A nanobody against a MerR-type helix-turn-helix domain

The surface covered by this nanobody comprised a short helix, its flanking loops and a second helical stretch near the C-terminus of the target, an HTH MerR-type domain-containing protein from the Parcubacteria group. All structures and binding outcomes here were computed, and none was measured in a laboratory.

Target sequence: MKNKNKKYTAGLRILSAKEAKAQKLVKIGEIAQEYRILPSTINFYTREGLLPEDARSIGGYRLYDRDRALAVLKKIEHLQRAKRCTIEEIKKML

Starting nanobody: QVQLQESGGGLVQAGGSLRLSCAASGSTLSIDIMGWYRQAPGKLRELVAAILDIARTFYADSVKGRFTISRDNAKNTVYLQMNSLKAEDTAVYYCNAVMVDSDDLEDYWGQGTQVTVSS

Here is the predicted structure of the unmutated complex.
Amino acid sequence: MKNKNKKYTAGLRILSAKEAKAQKLVKIGEIAQEYRILPSTINFYTREGLLPEDARSIGGYRLYDRDRALAVLKKIEHLQRAKRCTIEEIKKML
Amino acid sequence: QVQLQESGGGLVQAGGSLRLSCAASGSTLSIDIMGWYRQAPGKLRELVAAILDIARTFYADSVKGRFTISRDNAKNTVYLQMNSLKAEDTAVYYCNAVMVDSDDLEDYWGQGTQVTVSS
Repeated sequence: MKNKNKKYTAGLRILSAKEAKAQKLVKIGEIAQEYRILPSTINFYTREGLLPEDARSIGGYRLYDRDRALAVLKKIEHLQRAKRCTIEEIKKML
Repeated sequence: QVQLQESGGGLVQAGGSLRLSCAASGSTLSIDIMGWYRQAPGKLRELVAAILDIARTFYADSVKGRFTISRDNAKNTVYLQMNSLKAEDTAVYYCNAVMVDSDDLEDYWGQGTQVTVSS
């Protein structure tokens, strides 16, 4: 087991595959497949601050809590489709 | 490999309009998201608008109601219609393209086009 966790001044941990599985963290591809959207959409939401990642894998891939990510995605799509909110407005409502 | 070329920038009077274009070339089959960012001197780059599909567009507060992003997928081109321009819209505008991927996506950037709004 990796012993040293990155101290989280940016809030980002680096996890092995085993650690990620134990914490129910998944890569973008799994979320994209389950929610039936493109991985690029999830990456864009993370880059723009709507869907923060929970950790990084050793290989540098973004990791997310699956249930939290799906819930946030539903909120984003509702706000965008129903209200045409700006990025800043959506951030305030999440 | 994707290359992005912006055009349509220039000098315009306050209250005027400009239309920016960004044409993508190269391996464009998997471009998913296109957008516009801008950077004024001494400021951080900020999102102006992004388009994922016709029903999913995002705008910054500062441009909502004045700017419209649109996309012609057959031409791999994104547009930014900028109306009611203000001095604070003066910046270099950069086109951005995000490619489809199953894990992490790399994106591509244009060289930028200057927009200058005079009073």

Numbering is sequential along each chain and follows no antibody scheme. In the starting model, the nanobody's CDR1 and CDR3 loops lay along the target helix bearing S40, F44 and R47, while CDR2 reached from F44 across to Q80 and I87. Each mutant was made from the running best, and its changes were carried forward only if it ranked higher.

The first mutant combined A50I in CDR2 with V98A in CDR3. A50 had rested against target F44, and V98 had grazed target S40 and R47. With these changes in place, the binder was predicted to underperform the running best by a wide margin. No reliable pose emerged. Isoleucine may have crowded target F44, but the two effects could not be separated.

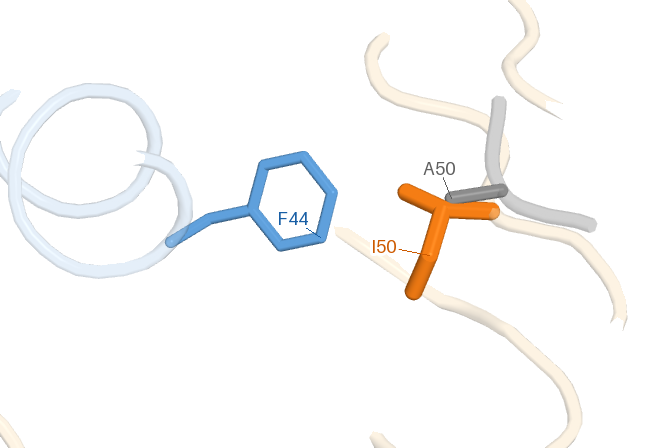
A50I beside target F44, with the old side chain gray, the new one orange and target residues blue. Here and below, any dashes link polar atoms that lie close in one sampled model; the text follows the consensus of the predictions, so the two can differ.

T57A and N96I altered a CDR2 residue whose backbone hydrogen-bonded to target Q80 and a CDR3 residue that hydrogen-bonded to target R47. Adding them was expected to make binding much weaker. The complex could not be modelled confidently. Isoleucine has no polar group to offer an arginine, which may have contributed.

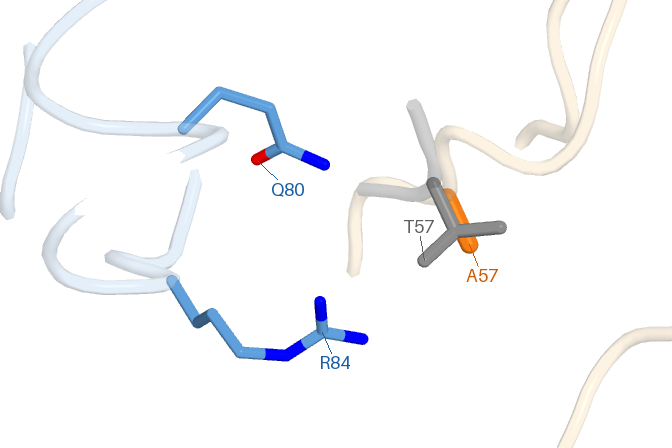
T57A with target Q80 and R84.

I33K replaced a CDR1 side chain that lay against target S40 and F44. The binder's predicted affinity fell. Lysine still touched target F44 but brought a positive charge near target R47, and binder Y37 lost its hydrogen bond to that arginine. Repulsion was a likely cause.

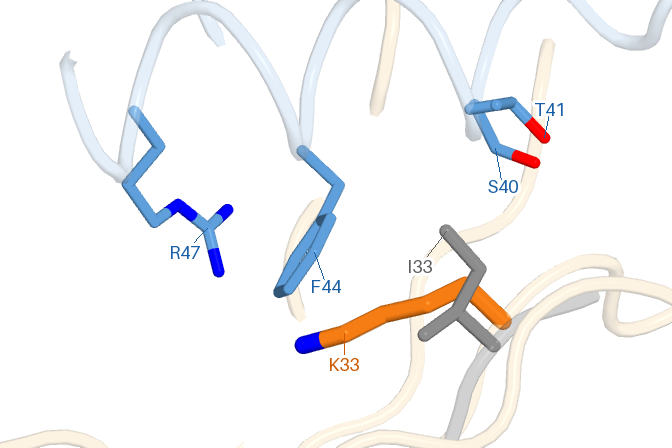
I33K with target S40, T41, F44 and R47.

The D107E mutant lengthened the CDR3 acid that formed a salt bridge with target R47. It was predicted to be neither stronger nor weaker than the running best. Glutamate kept the bridge and added a hydrogen bond to target N43, although contacts loosened around binder F58 and Y59. Either acid seemed to serve.

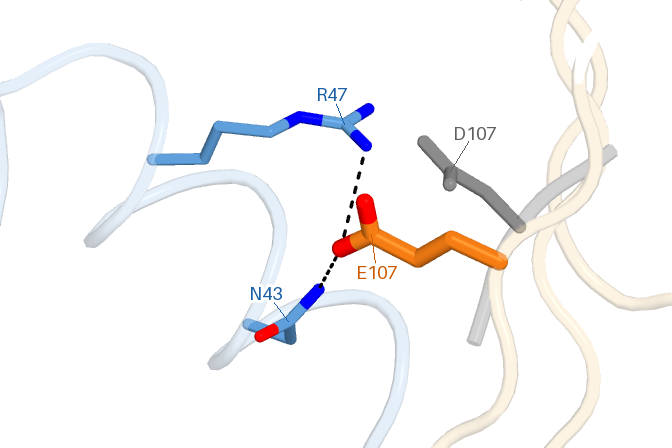
D107E with target N43 and R47.

R56A, N96K, M99H and D101N came together. R56 had formed a salt bridge with target E77, N96 had bonded to target R47, and M99 and D101 had brushed the target around S40. With this set, the binder fell far short of the running best in the prediction. Its placement became uncertain. A lysine facing target R47 was one plausible culprit.

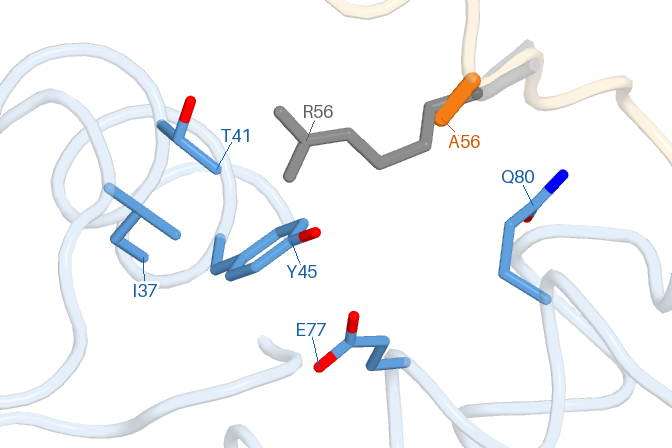
R56A with target Y45, E77 and Q80.

L105S, at a CDR3 residue just touching target N43, was paired with D107E at the bridge to target R47. The pair was expected to make binding about the same. Serine hydrogen-bonded to target N43 and the bridge persisted, so an extra polar contact did not guarantee a gain.

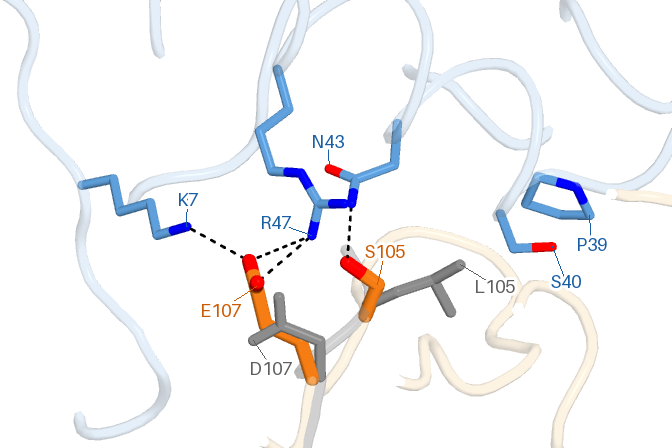
L105S and D107E with target N43 and R47.

R56L and Y59F both lay in CDR2, where R56 paired with target E77 and the backbone of Y59 bonded to that of target I87. Predicted affinity rose, and this mutant became the running best. Leucine gave up the salt bridge to lie against target Q80, phenylalanine kept the backbone bond, and binder F58 reached target I76. Closer nonpolar packing may have helped, but neither change could be credited alone.

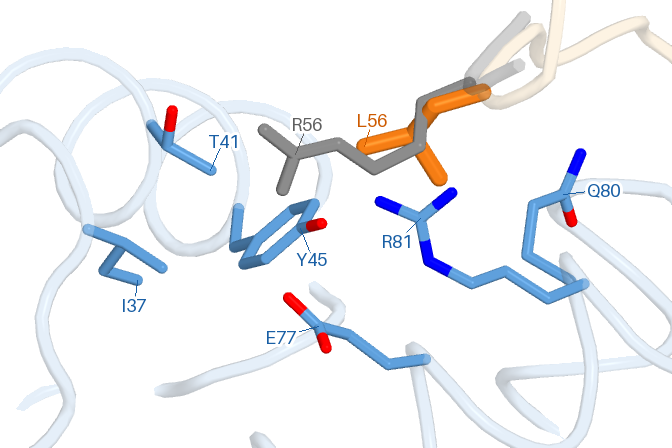
R56L with target E77, Q80 and R81.

The next mutant carried F58N and V98L. F58 had nestled among target F44, Y45, I76, Q80, I87 and I90, while V98 skimmed target S40 and R47. This was predicted to be by far the weaker binder, and it yielded no trustworthy pose. A small polar asparagine probably suited that largely hydrophobic hollow poorly, though V98L may have shared the blame.

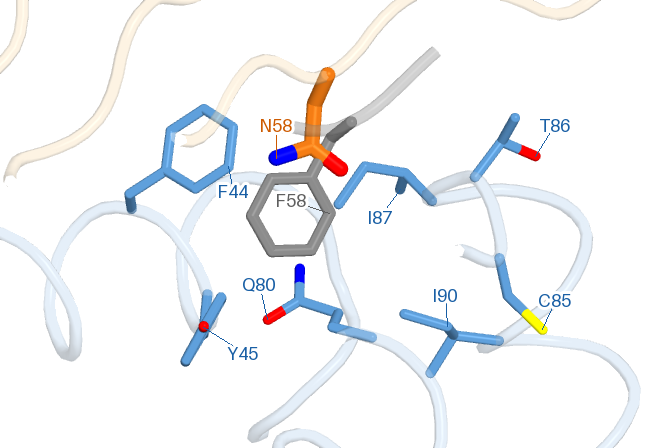
F58N with target F44, Y45, Q80, I87 and I90.

D32T in CDR1 joined D101L, S102R and D107Y in CDR3. D32 had touched target L38 and hydrogen-bonded to target S40 and T41, D101 and S102 had been marginal near target P39, and D107 had bridged to target R47. So modified, the binder was predicted to underperform the running best. Threonine bonded to target S40 but not T41, the leucine and arginine found no lasting partners, and tyrosine lay against target R47 and bonded to N43. Losing the two interface acids may have outweighed these new contacts.

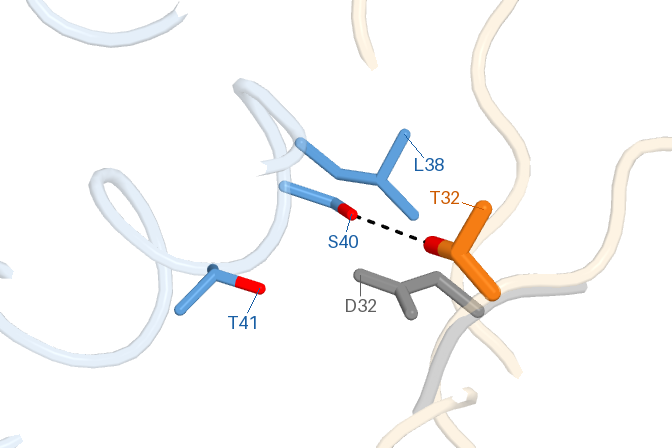
D32T with target L38, S40 and T41.

L52F, F58M, V98M and D104E were made at once. L52 had touched target T41, F58 had filled the hollow by target I87, V98 had barely reached the target helix, and D104 had contacted target N43 and Y61. Together they were expected to make binding tighter, and all were carried forward. F52 covered target T41 and F44, M58 retained target F44, Q80 and I87, and E104 stayed against target Y61. M98 stretched over target S40, N43 and F44. Fuller coverage of the helix was a plausible explanation.

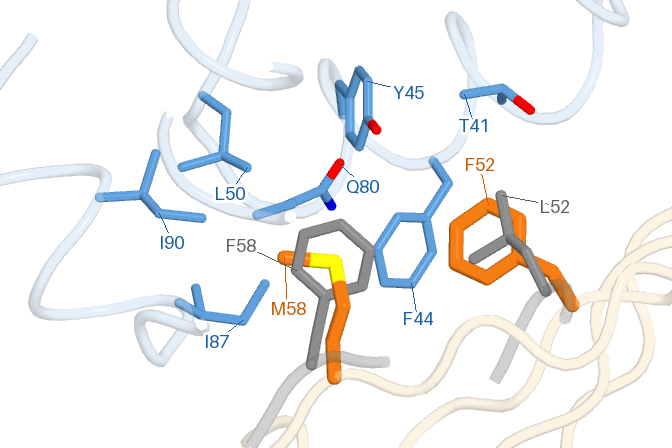
F58M and L52F with target T41, F44, Q80 and I87.

D101V changed a CDR3 acid that only brushed target P39 and S40. Modelled affinity rose, making this the running best. Valine had no persistent target contact, so direct contacts did not explain the gain. The effect may have been indirect, since binder F52, L56 and M58 newly reached target Y45, R81 and L50, respectively.

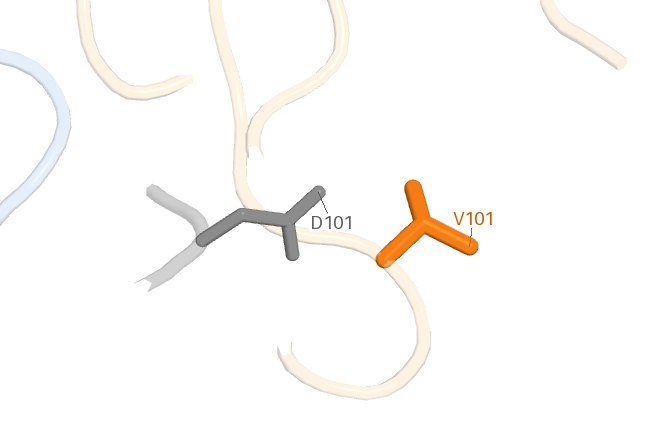
D101V with the old binder laid onto the new pose and no target residue near enough to draw.

The D32G mutant removed the side chain that touched target L38 and hydrogen-bonded to target S40. It was the weaker binder in the prediction. Glycine scarcely reached target S40, and binder L105 slipped off target P39 and S40, suggesting that aspartate had helped seat this end of the interface.

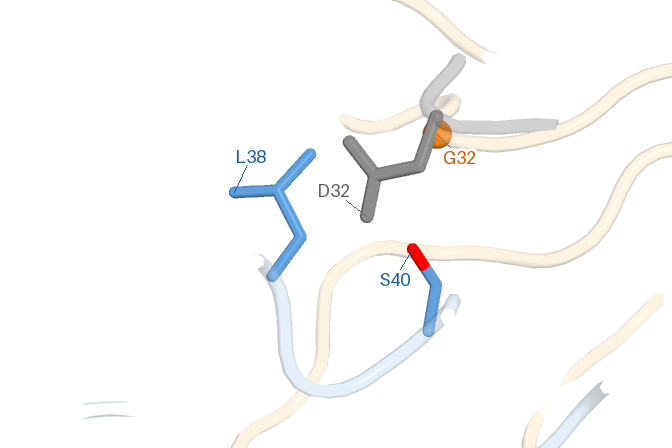
D32G with target L38 and S40.

D32P, D53S, F59V and E104N were then combined. D32 had bonded to target S40, D53 had lacked a regular partner, F59 had made the backbone bond to target I87, and E104 had bonded to target Y61. With these in place, the binder was predicted to trail the running best badly. V59 and N104 preserved their bonds and S53 stayed out of contact, but proline lost the bond to target S40. That loss, or proline's constraint on CDR1, may have accounted for part of the drop.

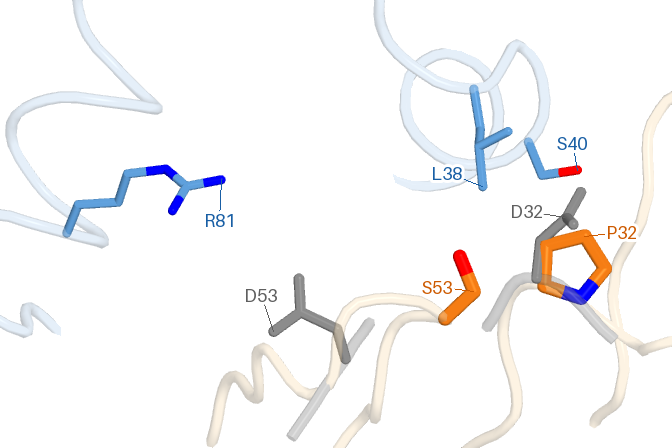
D32P and D53S with target L38, S40 and R81.

F52E replaced the ring lying on target T41, F44 and Y45. The change was expected to make binding weaker. Glutamate touched target L38 and hydrogen-bonded to T41 but left both aromatic residues, and the new bond apparently could not repay the lost packing.

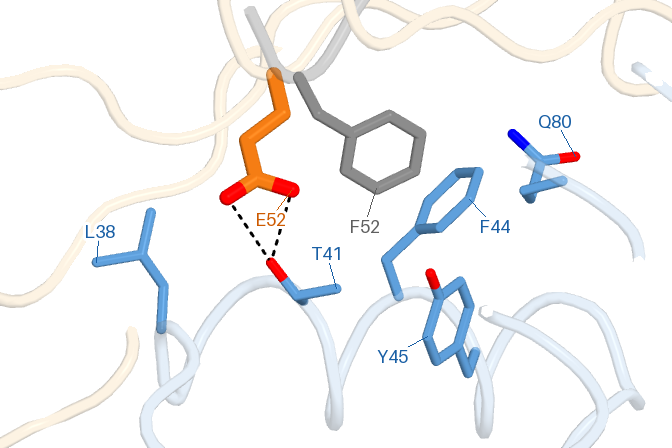
F52E with target L38, T41, F44 and Y45.

L56R restored the original residue where leucine had lain against target Q80 and R81. Predicted affinity held steady. Arginine regained the salt bridge to target E77 and still touched Q80, so the two side chains seemed to offer comparable solutions in this background.

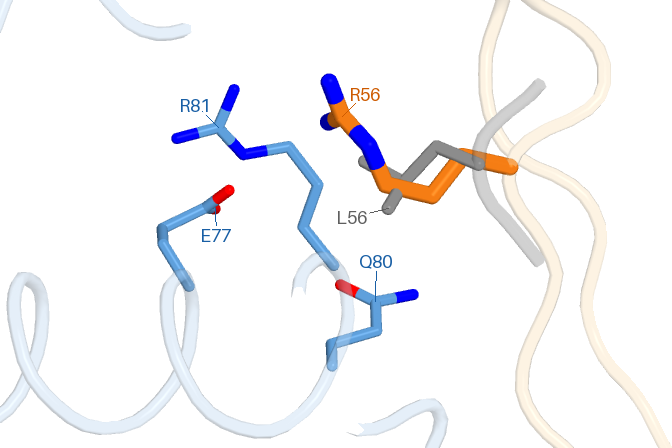
L56R with target E77, Q80 and R81.

Another mutant coupled L56R, at that same site, with M98V, at the methionine covering target S40, N43 and F44. It was predicted to be the weaker binder. Valine reached only target S40, while arginine this time bonded to target Y45 and Q80 and sat near the like charge of R81. Because L56R alone had been neutral, the shorter side chain at 98 was the likelier cause.

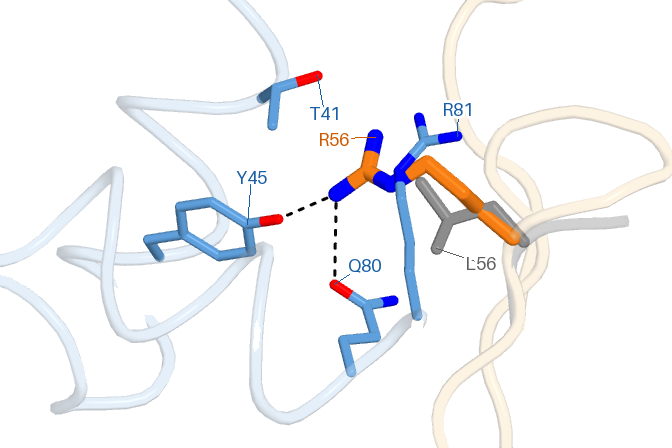
L56R with target Y45, Q80 and R81.

F59Y returned a hydroxyl to the residue whose backbone bonded to target I87. With it, the binder matched the running best in the prediction. The bond survived, as expected of a contact needing no side-chain atoms. Neither change of the R56L and Y59F pair was therefore individually essential by this stage.

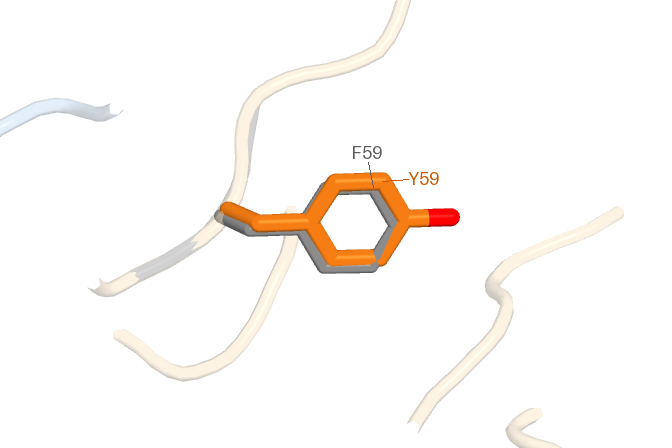
F59Y, with no target residue near enough to draw.

D32E lengthened the acid on target L38 and S40, and T57V changed a residue grazing target Q80. Adding both was expected to make binding weaker. Glutamate kept its partners and also bonded to the backbone of target S40, while valine remained marginal. The contacts did not explain this loss.

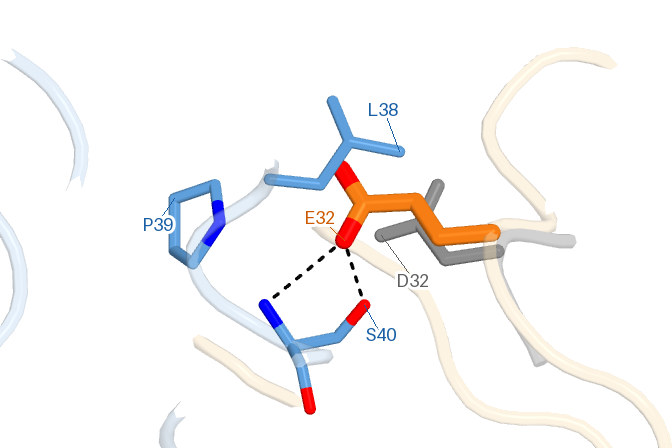
D32E with target L38, P39 and S40.

L56A and D107G trimmed the leucine on target Q80 and R81 and the acid bridging to target R47. Computed affinity fell. Alanine hardly reached target Q80 and glycine held no stable contact, so lost packing, the lost salt bridge or both were probably responsible.

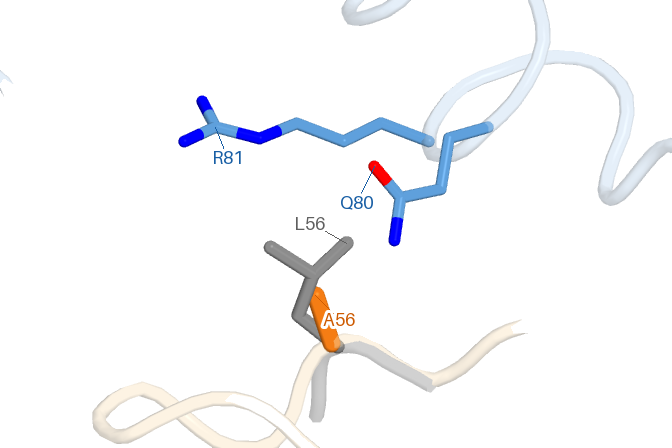
L56A with target Q80 and R81.

The best design overall was the mutant that added D101V, carrying L52F, R56L, F58M, Y59F, V98M, D101V and D104E. It ranked far above the starting nanobody and had a confidently modelled interface.

Final nanobody: QVQLQESGGGLVQAGGSLRLSCAASGSTLSIDIMGWYRQAPGKLRELVAAIFDIALTMFADSVKGRFTISRDNAKNTVYLQMNSLKAEDTAVYYCNAMMVVSDELEDYWGQGTQVTVSS

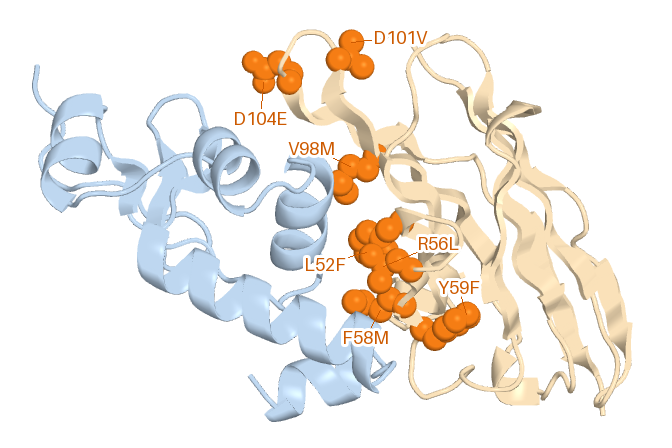
The final complex, with the target pale blue, the binder pale orange and side chains that differ from the start as orange spheres.

The predictions favored nonpolar cover over target F44 and its neighbors, supplied by binder I33, L47, A50, an aromatic ring at 52 and a long methionine at 98. They favored a sizable hydrophobic residue at binder 58, facing target Q80 and I87, beside the backbone bond from position 59. Around this core, the preferred designs met target R47 with binder Y37, N96 and either acid at 107, and target S40 with aspartate at 32. Binder 56 accepted leucine or arginine, 59 accepted phenylalanine or tyrosine, and 101 did better with valine than aspartate.

The predictions argued against positive charge near target R47, an acid at binder 52, and stripping the side chain from 32 or shortening it at 98. On less certain evidence from combined changes, they also discouraged bulk at binder 50, a small polar residue at 58, and loss of N96 or the acid at 107.